The target was a Microbacterium protein containing an antitoxin Xre/MbcA/ParS-like toxin-binding domain: MSDDRVADADAVEIPADVAELLHQLYLPRGSRGWLLGHNAHLEGRRPIDCIKMGDVASVIEALNVEIQGGMA

The starting design was an 82-residue minibinder: SKLSKEEIKEEIDKTLDEYIESGGKDEEAAERLYELMKRLLEIDPEEGKEAVEEAIQIMSFMPNINKSLSEEIIEKFRRLIN

Computed backbone of the complex, before any changes:
């Protein structure tokens, strides 16, 4: 048996509010990359880990920063 | 040469997934992406440019522990579409 069945980022449900903001900013691969990357606005935490821990508010704040600061 | 444009794009997709799953730490995946991007650029320059730009965006989300190495990889990709 391989370890291909190990649950990780695929087991985490993405809140609709987060998904909507990601869809405005990035293509599907970019959204996945953002969720799995280490984010400076989250003190180096991964957005997906913050969601798993229930800190959705910090993730939304980080996305709002991306919208306001990175869209220019 | 023997791979079609669609097969190259599929390989790029798979390799990007491997890179993302590694958290940006899979340097072999990054090297394979570079070579695949070169091949796509020769076949279809506009699609190749778009693919390289997306790869750069994703790499910027996934800095590895060695930040200067991440910047070097991104610079290498940027030169492909220079």
């Amino acid at each position: 048996m391989s370890d291909d069945r190990v649950a990780d980022a695929d087991a985490v449900e993405i809140p609709a509010d987060v998904a909507e903001l990601l869809h405005q900013l990035y293509l599907p691969r970019g959204s996945r990359g953002w969720l799995l990357g280490h984010n400076a606005h989250l003190e180096g935490r991964r957005p997906i880990d913050c969601i798993k821990m229930g800190d959705v508010a910090s993730v939304i704040e980080a996305l709002n920063v991306e919208i306001q600061g990175g869209m220019a | 040469s023997k791979l079609s444009k669609e097969e190259i794009k599929e390989e790029i997709d798979k390799t990007l997934d491997e890179y993302i799953e590694s958290g940006g730490k899979d340097e072999e995946a990054a090297e394979r992406l570079y070579e695949l991007m070169k091949r796509l650029l020769e076949i279809d320059p506009e699609e190749g440019k778009e693919a390289v730009e997306e790869a750069i965006q994703i790499m910027s989300f996934m800095p590895n522990i060695n930040k200067s190495l991440s910047e070097e990889i991104i610079e290498k990709f940027r030169r492909l579409i220079n």

The site ran from L25 to H38 of the target, a stretch of helix and loop that mixed two arginines with hydrophobic residues and glycines. On the binder's first helix, D13 formed a salt bridge with target R29, while D17 and E21 paired with R32. Binder L16 lay against R29, and I20 against R32 and L36.

From the binder's third helix, E54 also paired with target R29, Q57 touched Y26, and I58 met R29 and G30. Binder F61 rested on Y26, G33 and W34, and M62 covered G33, L36 and G37. All structures and binding outcomes here were computed, with nothing measured. Each design was compared with the parent sequence, meaning the best one found up to that point.

The first design combined L16M, E21S and E54M, and it was inferior by the score. The parent's L16 and E54 had both met target R29, and E21 had paired with R32. The variant could not be placed reliably on the target, so its contacts were unknown. Removing acids from beside both arginines plausibly hurt, though the blame could not be divided among the substitutions.

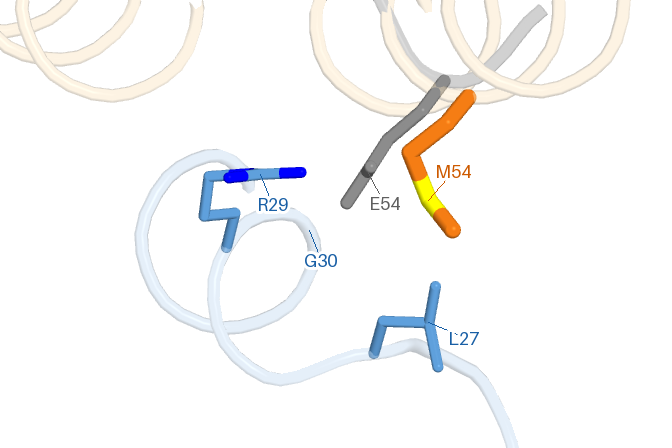
Binder E54M near target L27, R29 and G30, overlaid on the parent's pose, with the old side chain gray, the new one orange and the target's residues blue. The close-ups each come from a single predicted structure, whose polar contacts are dashed; some don't hold up in repeat predictions, and the text doesn't count them.

With E54N alone, predicted affinity fell. Glutamate had formed a salt bridge with target R29, whereas the asparagine variant had no dependable binding pose. Asparagine can still make hydrogen bonds, but it is shorter and neutral, which suggested that this position needed charge, reach or both.

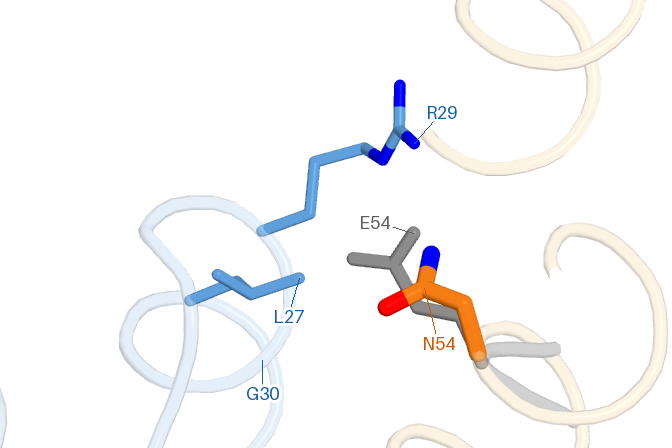
E54N beside target L27, R29 and G30, superimposed on the parent's pose.

Together, E54L, I58A and M62A were predicted to be damaging. Leucine removed the charge facing target R29, and the alanines cut back side chains that had covered R29, G30, G33, L36 and G37. No convincing complex emerged. Glycines leave a helix surface exposed for a partner to cover, and the alanines may have been too small for that job.

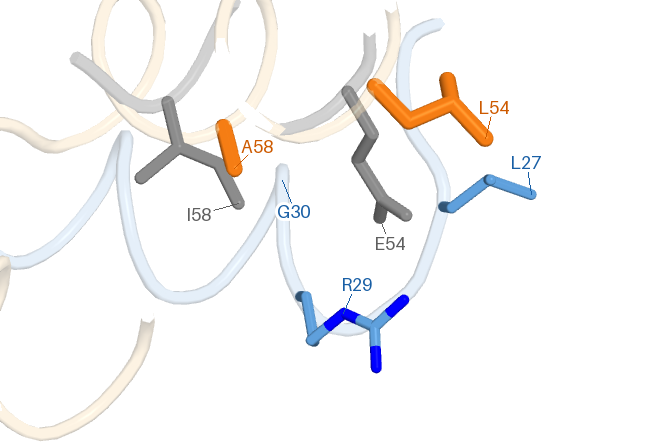
E54L and I58A with target L27, R29 and G30, shown on the parent's pose.

A design carrying E54D, F61W and P63E was expected to be a weaker binder. Aspartate kept the charge that had paired with target R29 but shortened its reach. Tryptophan enlarged the ring that had sat on Y26, G33 and W34, and the new glutamate replaced a loop proline that only grazed H38. The variant's placement was uncertain, leaving reach and crowding as possible explanations.

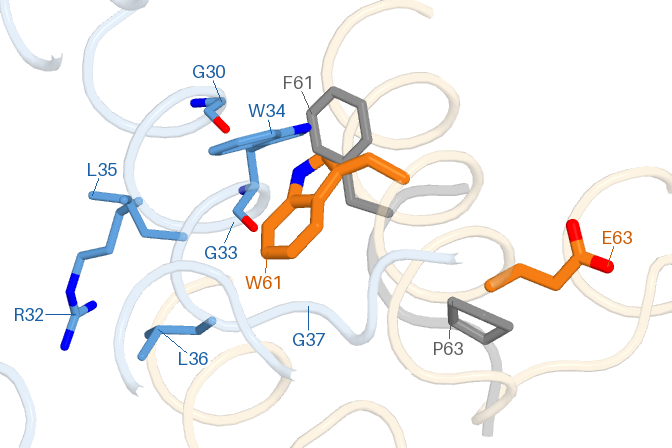
F61W and P63E laid onto the parent's pose, with target G30 and R32 through G37.

The single substitution D13W was predicted to be harmful. Aspartate had both touched target R29 and formed a salt bridge with it, and with tryptophan there was no trustworthy pose. An aromatic ring can stack against arginine, but here it apparently made a poor replacement for a small, negatively charged partner.

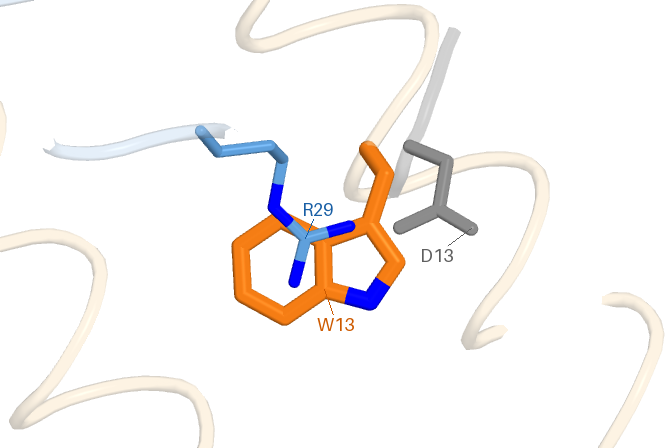
D13W and target R29, with the variant overlaid on the parent's pose.

Predicted affinity dropped with D17N, I20V and E54Q. The two amides kept roughly the shapes of the acids that had paired with target R32 and R29, but lacked their charge. Valine shortened the side chain resting on R32 and L36. The modelled complex was unreliable, as might follow if the arginines needed charged partners, although the valine could also have contributed.

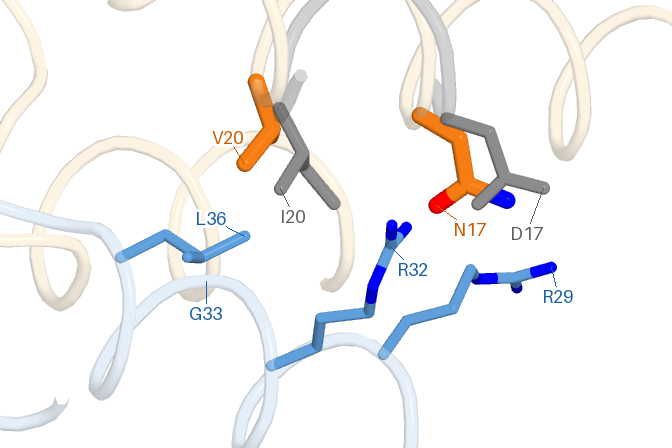
I20V and D17N among target R29, R32, G33 and L36, placed on the parent's pose.

On its own, I58V was predicted to be highly advantageous. Isoleucine had touched target R29 and G30, while valine, one carbon smaller, touched only R29. The gains appeared nearby: binder E50 and E54 now lay against target L27, and E54 made a hydrogen bond to the backbone of R29. A likely reading was that the smaller side chain let the third helix settle more favorably while still filling space that alanine would leave empty. This design became the parent sequence.

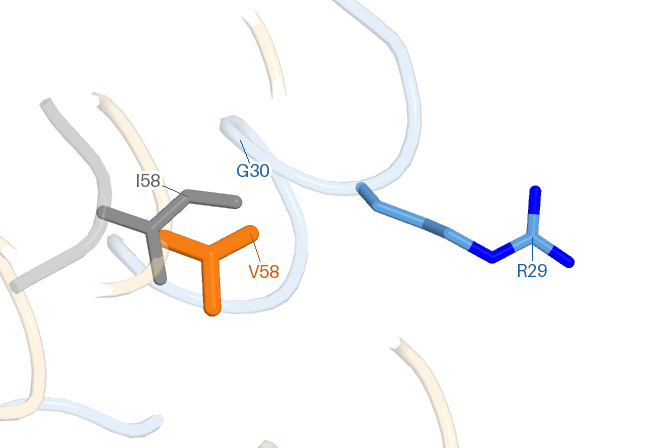
I58V next to target R29 and G30.

Made on that new parent, D13K sent predicted affinity sharply down. It put a positive charge where aspartate had paired with the positive R29 of the target, and no credible pose was found. Together with the tryptophan result, this pointed to the salt bridge as an important anchor, with repulsion a possible added cost for lysine.

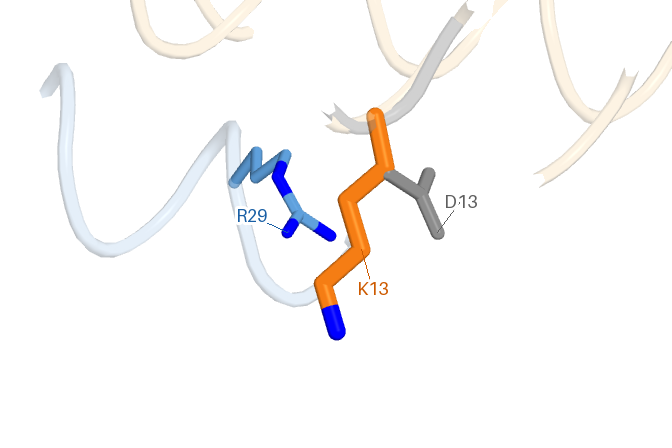
D13K beside target R29, superimposed on the parent's pose.

The combination of D13K, E21A and F61P was far inferior by the score. Besides the charge reversal at R29, it removed a glutamate that had paired with target R32 and touched R5. It also replaced the ring covering Y26, G30, G33 and W34 with proline, which tends to disrupt helices. The binder's position was unresolved, and since D13K had been very damaging alone, little could be learned about the other two substitutions.

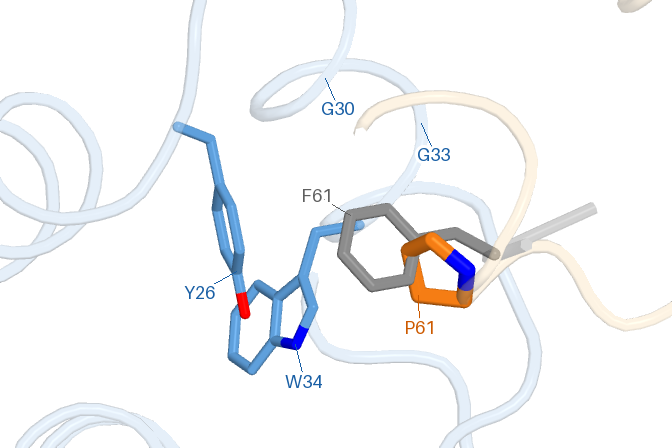
F61P facing target Y26, G30, G33 and W34, shown on the parent's pose.

E21D, P63S and L69K were jointly predicted to be helpful. The shorter acid at position 21 kept the salt bridge with target R32 and gave up the contact with R5, while binder I20 gained a contact with G33. Positions 63 and 69 had no consistent contact with the target before or after. Aspartate may have suited the spacing to R32, but no design tested it alone, and all three substitutions passed into the parent sequence.

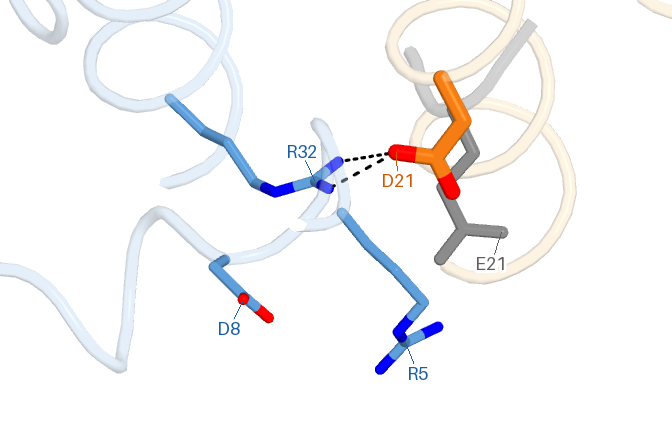
E21D with target R5, D8 and R32.

With K2N, M59F and I65Q, the design was expected to be a stronger binder. None of these positions held a steady contact with the target, with either the old or the new residue. Elsewhere, binder D17 began to pack against target R29. An indirect effect on the binder's shape was possible, but the contacts did not explain the gain. All three were carried forward.

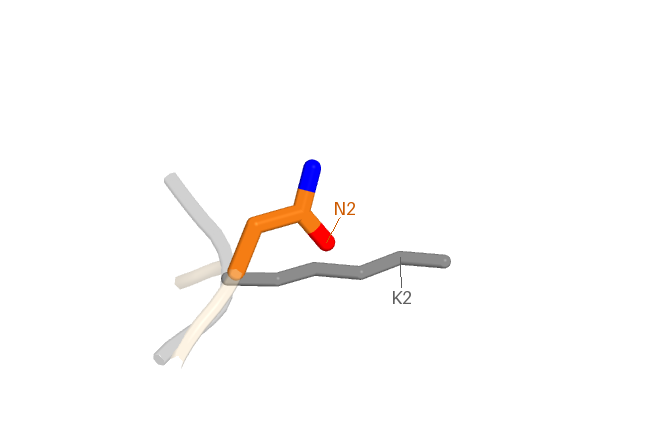
K2N on the binder, with no target residue near enough to be drawn.

E50I was predicted to be harmless, leaving the score about level. Glutamate had rested against target L27, and isoleucine did the same. The contact probably relied on the carbon portion of the side chain, which either residue could supply. With no clear advantage to the swap, the parent kept E50.

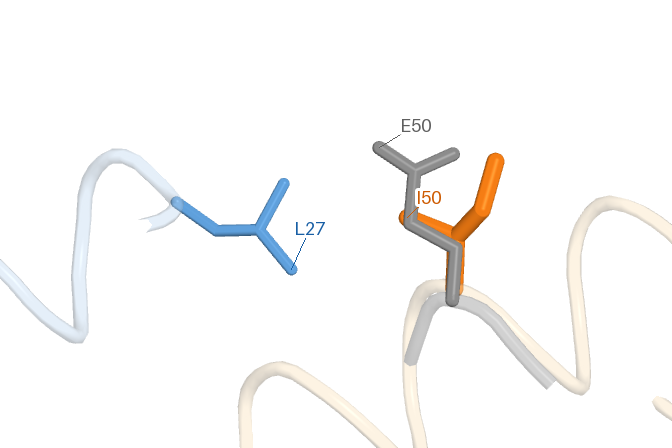
E50I alongside target L27.

Predicted affinity fell steeply with E54K, V58I and F61K. Lysine replaced the glutamate that had touched target L27 and accepted a hydrogen bond from the R29 backbone, something a lysine side chain cannot do. Another lysine displaced the ring on the patch around W34, and position 58 returned to the isoleucine that had scored worse earlier. The complex could not be modelled with confidence, and any of the three might have been responsible.

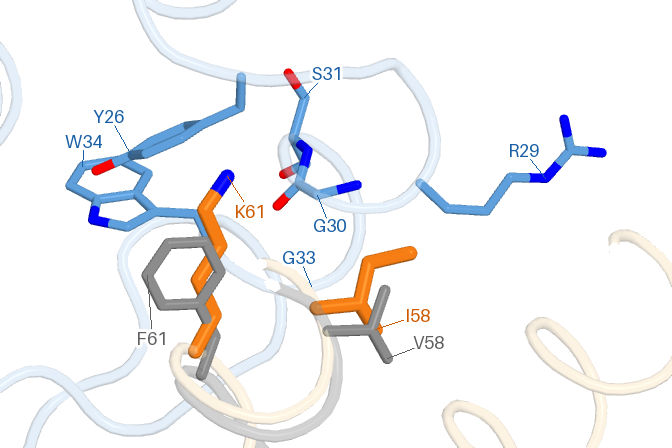
F61K and V58I overlaid on the parent's pose, with target Y26, R29, G30, S31, G33 and W34.

A design with D13K, E53P and M62N was expected to be a much weaker binder. K13 still lay against target R29, but without a salt bridge. N62 lost methionine's hold on G33 and L36, while P53, like the glutamate before it, only brushed L27. Binder Q57 shifted from G30 toward L27, D17 stopped packing against R29, and E50 came away from L27. A short polar residue seemed ill suited to the nonpolar surface at L36, though the charge reversal or the proline within a helix could also have accounted for the decline.

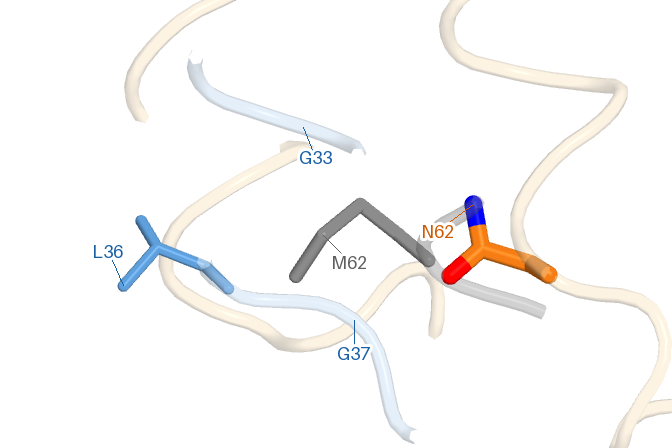
M62N near target G33, L36 and G37.

E54M, F61L and N64F were predicted to be very damaging as a set. Methionine still touched target L27 and R29 but could not keep the backbone hydrogen bond. Leucine retained Y26, G30 and W34 while losing G33. F64 spread beyond asparagine's contact with H38 to reach N39, A40 and G44, yet binder D17, I20 and E50 lost their packing against R29, G33 and L27, respectively. New contacts at the edge apparently did not make up for a loosened center.

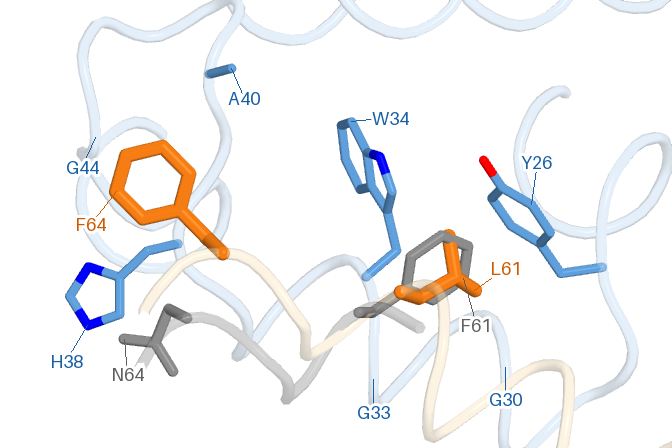
F61L and N64F with target Y26, G30, G33, W34, H38, A40 and G44.

With D21E, E54L and V58A, the design was greatly inferior by the score. Position 21 went back to glutamate, which had paired with target R32 in earlier parents. Leucine removed the group that bonded to the R29 backbone, and alanine trimmed the valine resting on R29. No reliable pose remained. The changes around R29 were the likelier cause, although their effects were not separated.

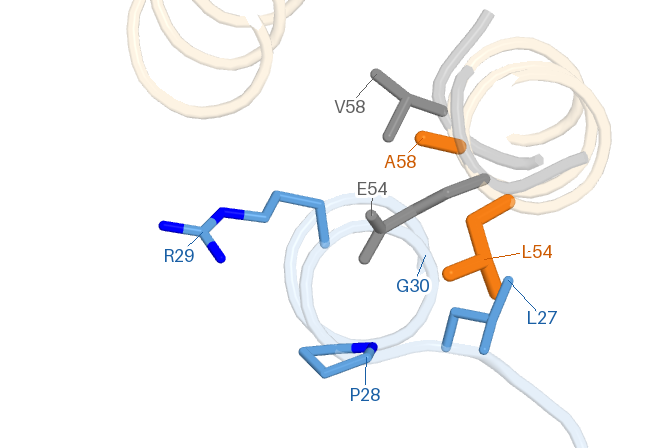
E54L and V58A on the parent's pose, near target L27, P28, R29 and G30.

The best design overall carried K2N, E21D, I58V, M59F, P63S, I65Q and L69K. It was far superior to the start by the score, and its interface was predicted with confidence: SNLSKEEIKEEIDKTLDEYIDSGGKDEEAAERLYELMKRLLEIDPEEGKEAVEEAIQVFSFMSNQNKSKSEEIIEKFRRLIN

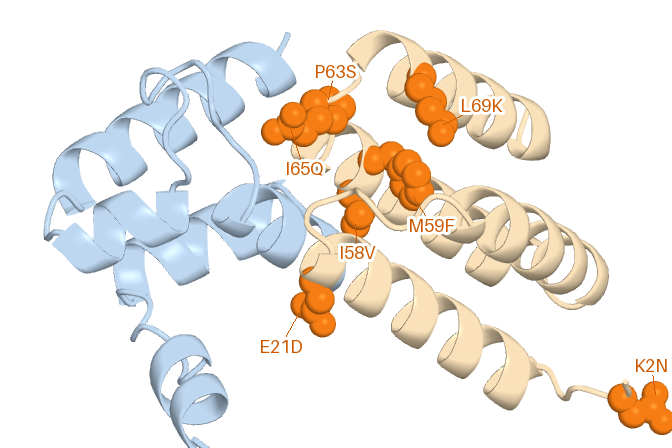
The whole final complex, with the target pale blue, the binder pale orange and the side chains that differ from the start as orange spheres.

For this target, the predictions favored a row of acids facing R29 and R32. In the best design, binder D13 paired with R29, D21 with R32, and D17 with both, while L16 and I20 supplied nonpolar packing alongside. On the third helix they favored glutamate at 54, bonded to the R29 backbone, and valine over isoleucine at 58. Binder Q57 added a hydrogen bond to the backbone of target L27, and position 50 accepted either glutamate or isoleucine. F61 and M62 covered the surface around target G33, W34 and L36, where an aromatic ring and a long nonpolar chain appeared to fit, though neither was varied alone.

The clearest things to avoid, by these predictions, were lysine or tryptophan at 13 and asparagine at 54. Every other replacement of E54 also fared worse, as did designs with alanine at 58 or changes to F61 or M62, but that evidence came from combined substitutions. The preferred binder kept its acids beside the arginines and its nonpolar side chains closely fitted to the glycine-rich face.